Mutations in an antibody Fv against a Sutterella PTS EIIA protein

The target is a PTS EIIA type-2 domain-containing protein from Sutterella, and the sequence used here may be just one domain of it.

Target sequence: MNKLSTYITLEAVRLDLNLSSLKRLFEEAGLALESAYGIPHDEAFTALNERERLGSTALGFGCAVPHARLTGLEEPAVVLLRTLEPLKVPSPDKTGAQLFIVILAPEDGADDHLELLRETAELFSDAEARETLLKASTPVEVCEFLTHWETAQTAAAQ

The site combines a helical surface, where leucines lie among charged side chains, with neighbouring strands and loops and the C-terminal tail. The binder is an antibody Fv.

Starting design: VH: EVQLVESGPALVKPTQTLTLTCSFSGFSLDPTWQNVSWIRQPPGKALEWLALIVYVLNEDYITYSSSLKTRLTISKDTSKSQVVLTMTNMDPVDTATYYCARPLKKYGGLGNGLDLWGRGTLVTVSS VL: QPVLTQPPSASGTPGQRVTISCSGSSSNIGSYLVSWYQQVPGTAPKLLIYGNNKRPSGVPDRFSGSKSATSASLAISGLQSEDEADYYCAAGDGSSSYHLVFGGGTKLTVL

All structures and effects on binding described here are computed predictions, not laboratory measurements. Numbering is sequential along each chain rather than by an antibody scheme. Binder residues are marked VH or VL, and unmarked residues belong to the target.

At the start, CDR-H2 reaches from Arg51 across His67 to Leu114 and Leu117. CDR-L3 meets the helical stretch from Asp111 to Arg118, CDR-H3 rests on Ala121, and both CDR-H3 and CDR-L1 hydrogen-bond to Gln153 in the tail.

Mutant 1. The VL Y98F change seems to help predicted binding. In CDR-L3, the tyrosine lies against Leu114 and Arg118. Phenylalanine keeps both contacts and adds Glu115, while elsewhere VH Glu59 gains contact with Leu54. Removing the hydroxyl probably lets the ring settle more comfortably against the leucine and the aliphatic parts of its charged neighbours. The mutation is carried forward.

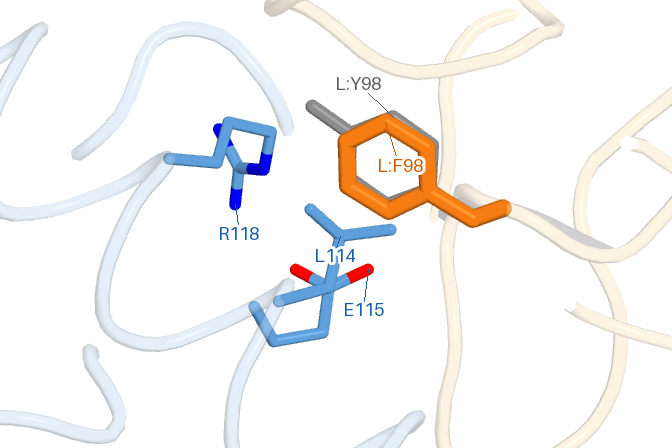
VL Y98F is shown with the old side chain in gray, the new one in orange, and target Leu114, Glu115 and Arg118 in blue. Each close-up shows one of several predicted models, with close polar atoms joined by dashes; only those that persist from model to model count as bonds in the text.

Mutant 2. In the VL Y32N mutant, predicted recognition of the target is poorer than in the best design so far. The CDR-L1 tyrosine grazes Glu115 and Gln153, whereas asparagine grazes only Gln153. The backbone hydrogen bonds from VH Gly108 and VL Leu33 to Gln153 disappear, as does the contact of VH Glu59 with Leu54. In this background, the ring may help position the loops that hold the tail. The mutant is set aside.

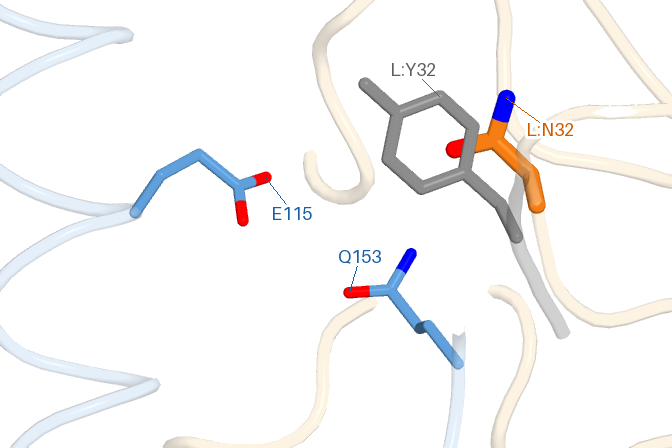
VL Y32N is shown with target Glu115 and Gln153.

Mutant 3. With VL N52D, the binder is predicted to underperform the best design so far. This CDR-L2 asparagine only brushes Ala157, and aspartate brushes Ala156 as well, while VH Glu59 loses Leu54. Alanines offer a carboxylate no charged partner, which may be the cost, although such light contacts explain little. Asparagine stays.

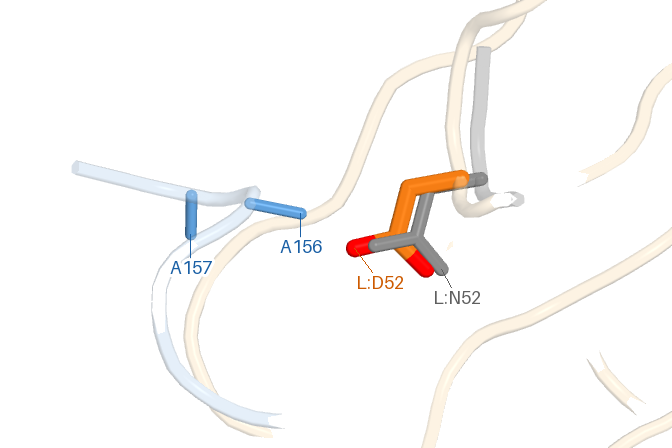
VL N52D is shown with target Ala156 and Ala157.

Mutant 4. VH L57R: a much worse binder in the prediction. The CDR-H2 leucine sits against Thr57, Leu59 and His67, and its backbone hydrogen-bonds to Arg51. The mutant cannot be placed reliably on the target, so its contacts are unknown. A long, positively charged side chain plausibly suits neither this partly nonpolar patch nor the nearby Arg51. Leucine stays.

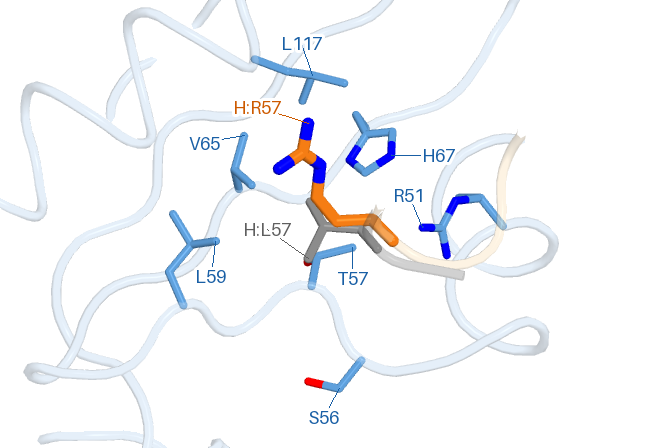
VH L57R is laid onto the earlier design's pose, among target Arg51, Thr57, Leu59 and His67.

Mutant 5. With VH N58D and VL S31I present, the binder's hold on the target is expected to loosen. VH Asn58 in CDR-H2 skims Leu54, Gly55 and Ser56, and aspartate adds only a faint contact with Arg51. VL position 31 in CDR-L1 hardly reaches Gln153 as either residue. VH Tyr107 gains Glu122, but the backbone hydrogen bonds to Gln153 go, along with the contact between VH Glu59 and Leu54. These losses may explain the result, though neither mutation can be blamed separately. Both are dropped.

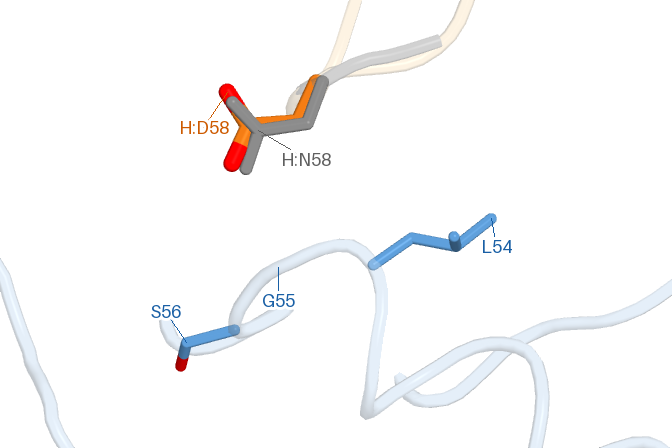
VH N58D is shown with target Leu54, Gly55 and Ser56.

Mutant 6. The VH G108L and VL Y32N changes together seem to help modelled binding. In CDR-H3, glycine offers a backbone hydrogen bond to Gln153, whereas leucine lies against Leu59 and Ala121. VL Asn32 again just grazes Gln153. Elsewhere, VH Asn58 gains a hydrogen bond to the Leu54 backbone, VH Tyr61 meets Arg69 and VH Tyr107 meets Glu122. Hydrogen bonds from VH Glu59 to His67 and from the VL Leu33 backbone to Gln153 are lost. Since VL Y32N alone does worse in the same background, the benefit likely comes from the leucine, which can cover nonpolar surface that glycine cannot. Both mutations are carried forward.

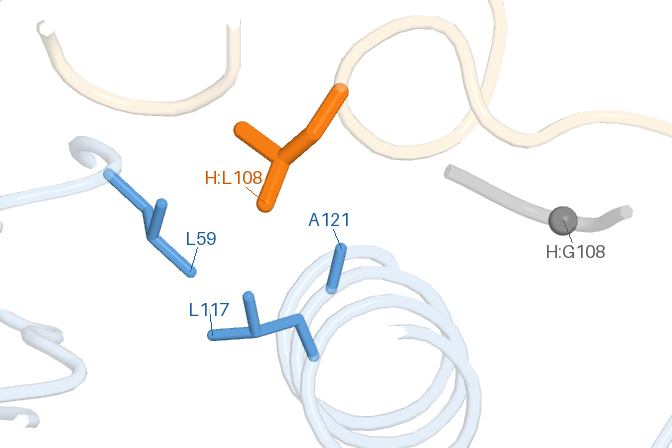
VH G108L is shown with target Leu59, Leu117 and Ala121, with the old binder laid onto the new pose.

Mutant 7. In the VH P31T mutant, computed recognition is far poorer than in the best design so far. This CDR-H1 proline has no persistent contact with the target, and the mutant yields no dependable complex, so contacts do not explain the drop. Proline restricts the backbone and may maintain the loop's shape in this particular background. The mutant is set aside.

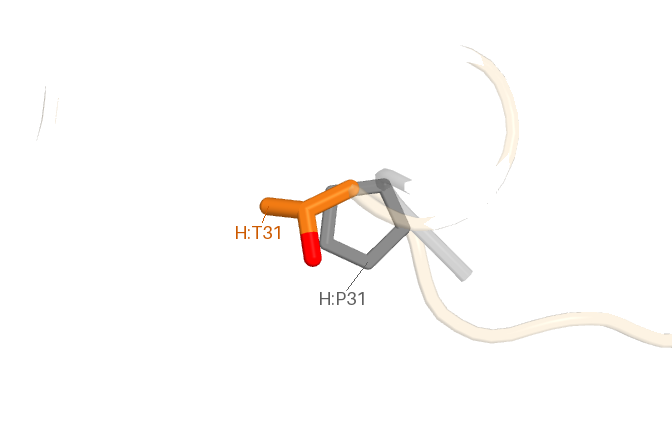
VH P31T is shown, with no target residue close enough to be drawn.

Mutant 8. With VH D60Y, VH Y61F, VL G30R and VL L33F, the binder is predicted to underperform the best design so far. In CDR-H2, VH Phe61 retains His113, Leu114 and Leu117 but loses the tyrosine's hydrogen bond to His67 and its contact with Arg69. VH Tyr60 gives up the aspartate's slight contact with Arg69. In CDR-L1, VL Arg30 newly brushes Gln153, and VL Phe33 covers Ala152 and Gln153 as leucine does. VH Asn58 shifts its hydrogen bond to the Ser56 backbone and meets Gly55, VH Glu59 regains His67, and VH Tyr107 loses Ala121 and Glu122. The lost helix contacts may matter, but no single cause is isolated. None of the mutations is kept.

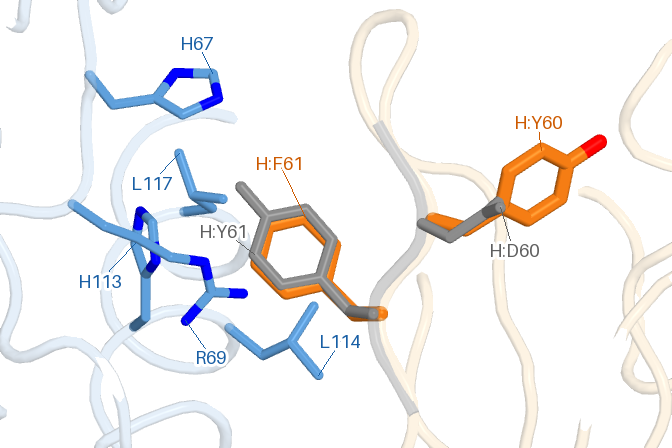
VH Y61F and VH D60Y are shown with target His67, Arg69, His113, Leu114 and Leu117.

Mutant 9. VH L57F with VL N52L: a much worse binder by prediction. No trustworthy binding geometry emerges. Phenylalanine preserves the nonpolar character of VH Leu57 but may be too bulky for the space beside Thr57, Leu59 and His67. VL Asn52 only skims Ala156, yet its replacement could also contribute. Both mutations are dropped.

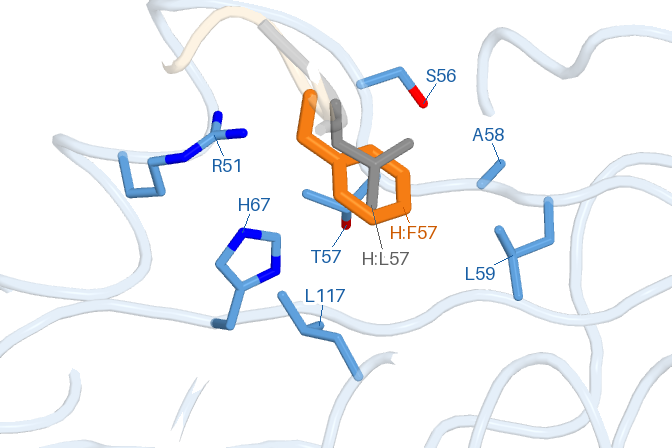
VH L57F is shown among target Arg51, Thr57, Leu59 and His67.

Mutant 10. With VH L57T, VH Y61R, VH Y107R and VL L33Y present, the binder's hold is expected to loosen greatly. The original residues span the site: VH Leu57 on Leu59 and His67, VH Tyr61 on Leu114 and Leu117, VH Tyr107 on Arg118, Ala121 and Glu122, and VL Leu33 on the tail. The mutant's placement is too uncertain to give contacts. Lost nonpolar packing and added positive charge near Arg69 and Arg118 are both plausible causes. The set is discarded.

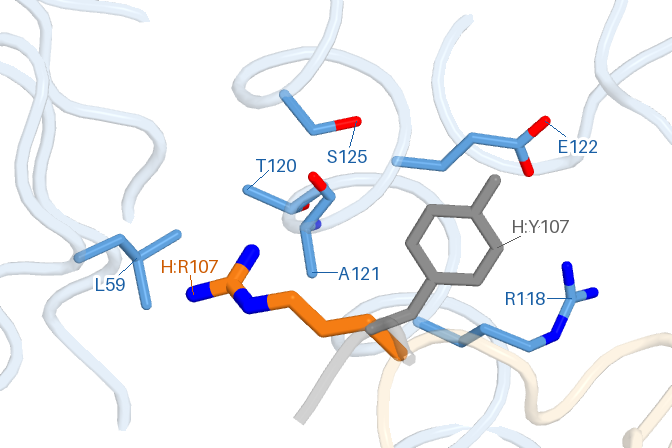
VH Y107R is laid onto the earlier design's pose, beside target Arg118, Ala121, Glu122 and Ser125.

Mutant 11. The VH L57E change seems to hurt predicted binding severely. Glutamate might in principle pair with Arg51, but no reliable complex results. Arginine also does badly here, which suggests that the patch formed by Thr57, Leu59 and His67 prefers a nonpolar side chain to a charge of either sign. Leucine stays.

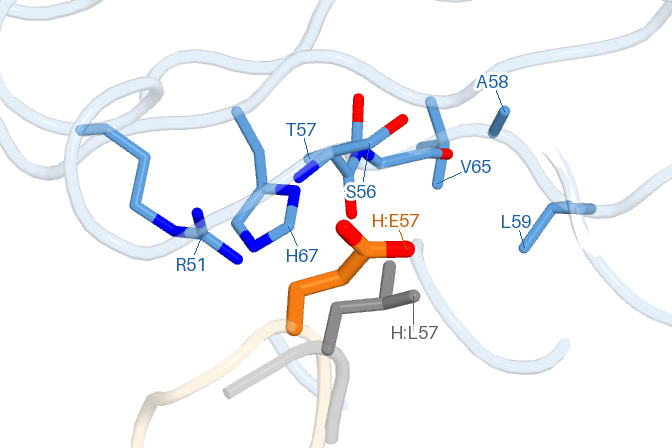
VH L57E is laid onto the earlier design's pose, among target Arg51, Thr57, Leu59 and His67.

Mutant 12. In the mutant combining VH L57F, VH Y107K, VH L110F and VL F98Y, modelled recognition is far poorer than in the best design so far. Besides replacing VH Leu57, the set alters much of the grip on the helix: VH Tyr107 around Ala121, VH Leu110 of CDR-H3 on Leu114, Leu117 and Arg118, and VL Phe98 on Leu114 and Glu115. The new contacts cannot be determined. Crowding by the new rings may add to the cost of reversing mutant 1, but the effects are inseparable. Nothing is kept.

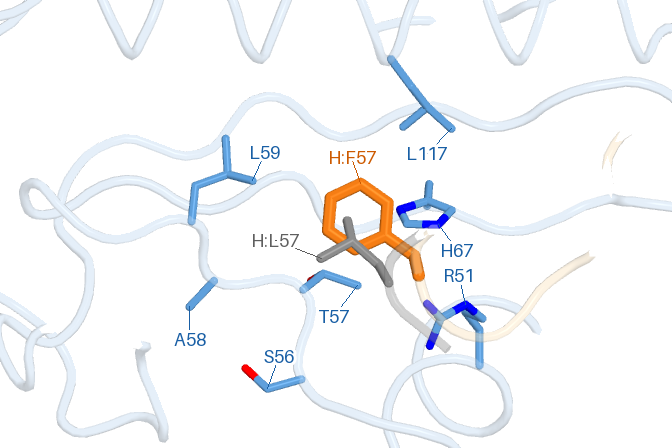
VH L57F is shown with target Arg51, Thr57, Leu59, His67 and Leu117.

Mutant 13. With VL N52Q, the binder is predicted to fall far below the best design so far. The asparagine makes only glancing contact with Ala156, and glutamine is just a methylene longer, yet the mutant has no well-defined position on the target. The contacts do not account for this. Given the aspartate and leucine mutants, VL Asn52 may support the local shape of CDR-L2. It stays.

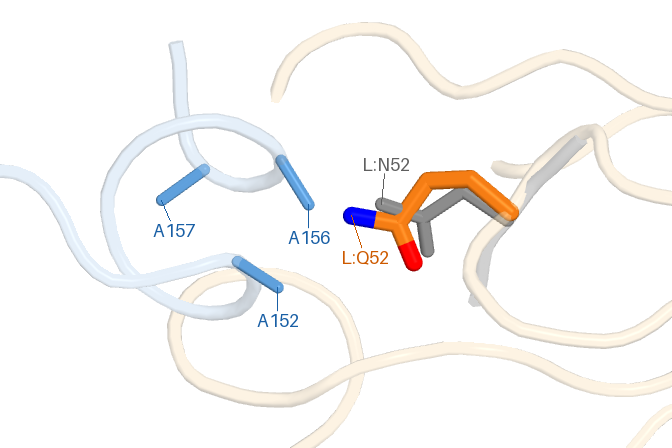
VL N52Q is laid onto the earlier design's pose, near target Ala152, Ala156 and Ala157.

Mutant 14. VH Y61I: a much worse predicted binder. The tyrosine hydrogen-bonds to His67 and lies against Arg69, His113, Leu114 and Leu117, while the isoleucine mutant gives no credible arrangement. A shorter, branched side chain probably cannot bridge strand and helix as the ring does. The milder decline with phenylalanine in mutant 8 fits this reading, although other mutations accompany it. Tyrosine stays.

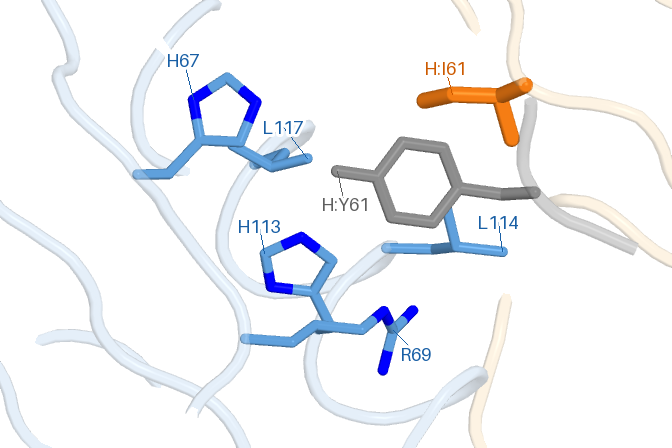
VH Y61I is shown with target His67, Arg69, His113, Leu114 and Leu117.

Mutant 15. With VL S31Q and VL F98L present, the binder's hold is expected to loosen sharply. VL Ser31 lies at the fringe near Gln153, and VL Phe98 rests on Leu114 and Glu115. The mutant cannot be positioned with any certainty. Leucine may lack the broad face that an aromatic ring presents to the helix, but a contribution from the glutamine cannot be excluded. Both are dropped.

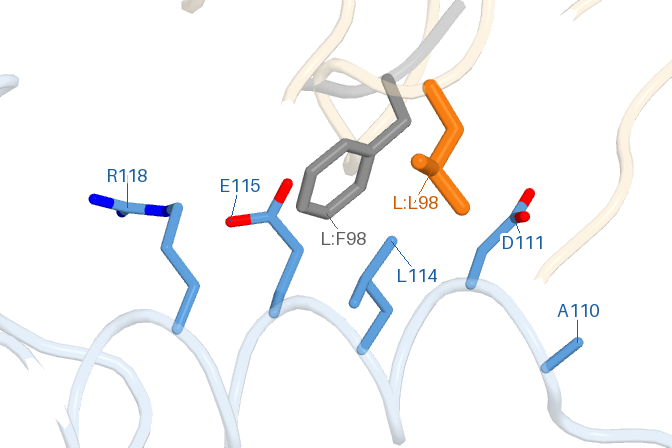
VL F98L is shown with target Asp111, Leu114, Glu115 and Arg118.

Mutant 16. The VH D60R and VH L110Y changes seem to hurt computed binding badly. The modelled complex is unreliable, leaving only the old contacts as a guide. VH Asp60 lies at the edge of Arg69, where arginine could be repelled. VH Leu110 fits against Leu114, Leu117 and Arg118, where tyrosine could be too large. Either or both may be responsible, and neither is kept.

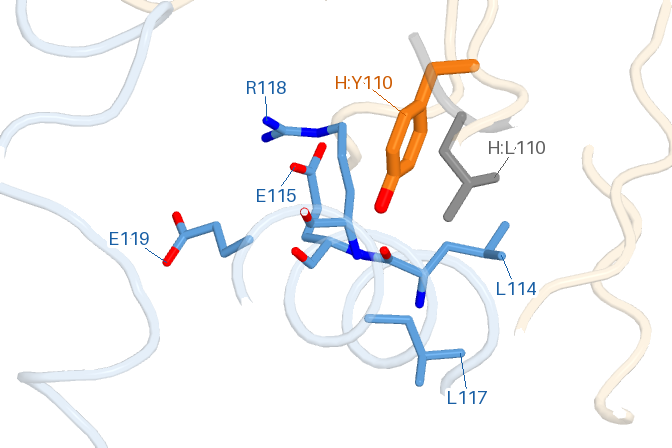
VH L110Y is laid onto the earlier design's pose, beside target Leu114, Leu117 and Arg118.

Mutant 17. In the mutant combining VH P31T, VH N35G, VH Y107H and VH D115G, predicted recognition is improved over the best design so far. VH His107 keeps the tyrosine's contacts with Ala121 and Glu122 and now engages Arg118 through a backbone hydrogen bond. VH positions 31 and 35 in CDR-H1 and 115 in CDR-H3 have no lasting target contact before or after. However, VH Trp33 now settles on Leu114, Leu117 and Arg118. The VH Asn58 hydrogen bond to Leu54 is lost, as are the contacts of VH Tyr61 with Arg69 and VH Leu108 with Ala121. The mutations may reshape the loops so that the tryptophan reaches the helix. None can be credited individually, and the contrast with VH P31T alone shows how much context matters. All are kept.

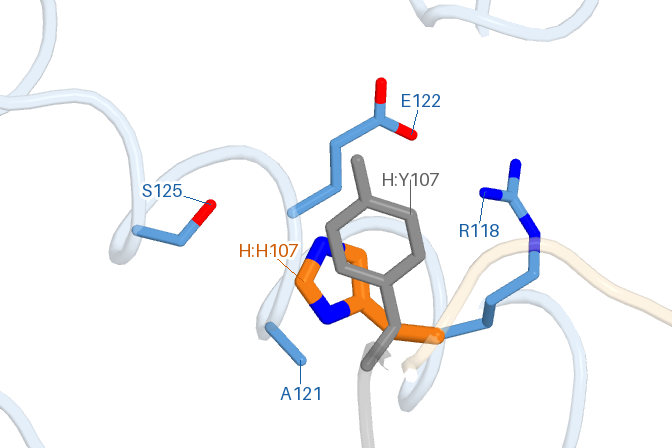
VH Y107H is shown with target Arg118, Ala121, Glu122 and Ser125.

Mutant 17 is the best design overall, with a confidently modelled interface and far better predicted binding than the start. It carries VH P31T, N35G, Y107H, G108L and D115G, together with VL Y32N and Y98F.

Final design: VH: EVQLVESGPALVKPTQTLTLTCSFSGFSLDTTWQGVSWIRQPPGKALEWLALIVYVLNEDYITYSSSLKTRLTISKDTSKSQVVLTMTNMDPVDTATYYCARPLKKHLGLGNGLGLWGRGTLVTVSS VL: QPVLTQPPSASGTPGQRVTISCSGSSSNIGSNLVSWYQQVPGTAPKLLIYGNNKRPSGVPDRFSGSKSATSASLAISGLQSEDEADYYCAAGDGSSSFHLVFGGGTKLTVL

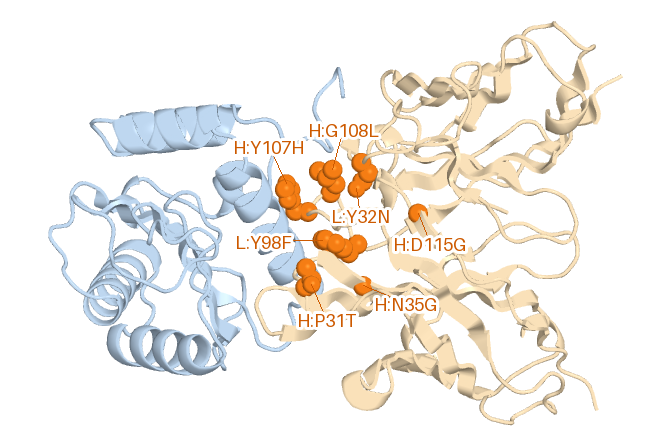
The whole final complex is shown with the target in pale blue, the binder in pale orange, and side chains that differ from the start as orange spheres.

The predictions favor a binder that covers the helical surface around Leu114, Leu117 and Arg118 with aromatic rings: VH Trp33, VH Tyr61 and VL Phe98, assisted by VH Val54. Beside them, they favor leucine at VH 57 against Thr57, Leu59 and His67. In CDR-H3, histidine at VH 107 suits Ala121 and Glu122 in the final combination. Leucine appears preferable to glycine at VH 108, although its main contact in the final model is a backbone hydrogen bond to Gln153.

Polar contacts surround this core, though most are not probed by mutation. VH Glu59 forms salt bridges with Arg51 and Arg69 and a hydrogen bond with His67. VL Ser97 hydrogen-bonds to Glu115 and Arg118, VL His99 to Asp111, and the VL Leu33 backbone to Gln153.

The predictions disfavor either charge at VH 57, isoleucine in place of the ring at VH 61, and even conservative replacements of VL Asn52. Aromatic residues at VH 57 or VH 110 and leucine at VL 98 also look unfavorable, but only on the evidence of combined mutations. VH P31T and VL Y32N are disfavored alone and are best used only with the mutations that accompany them here.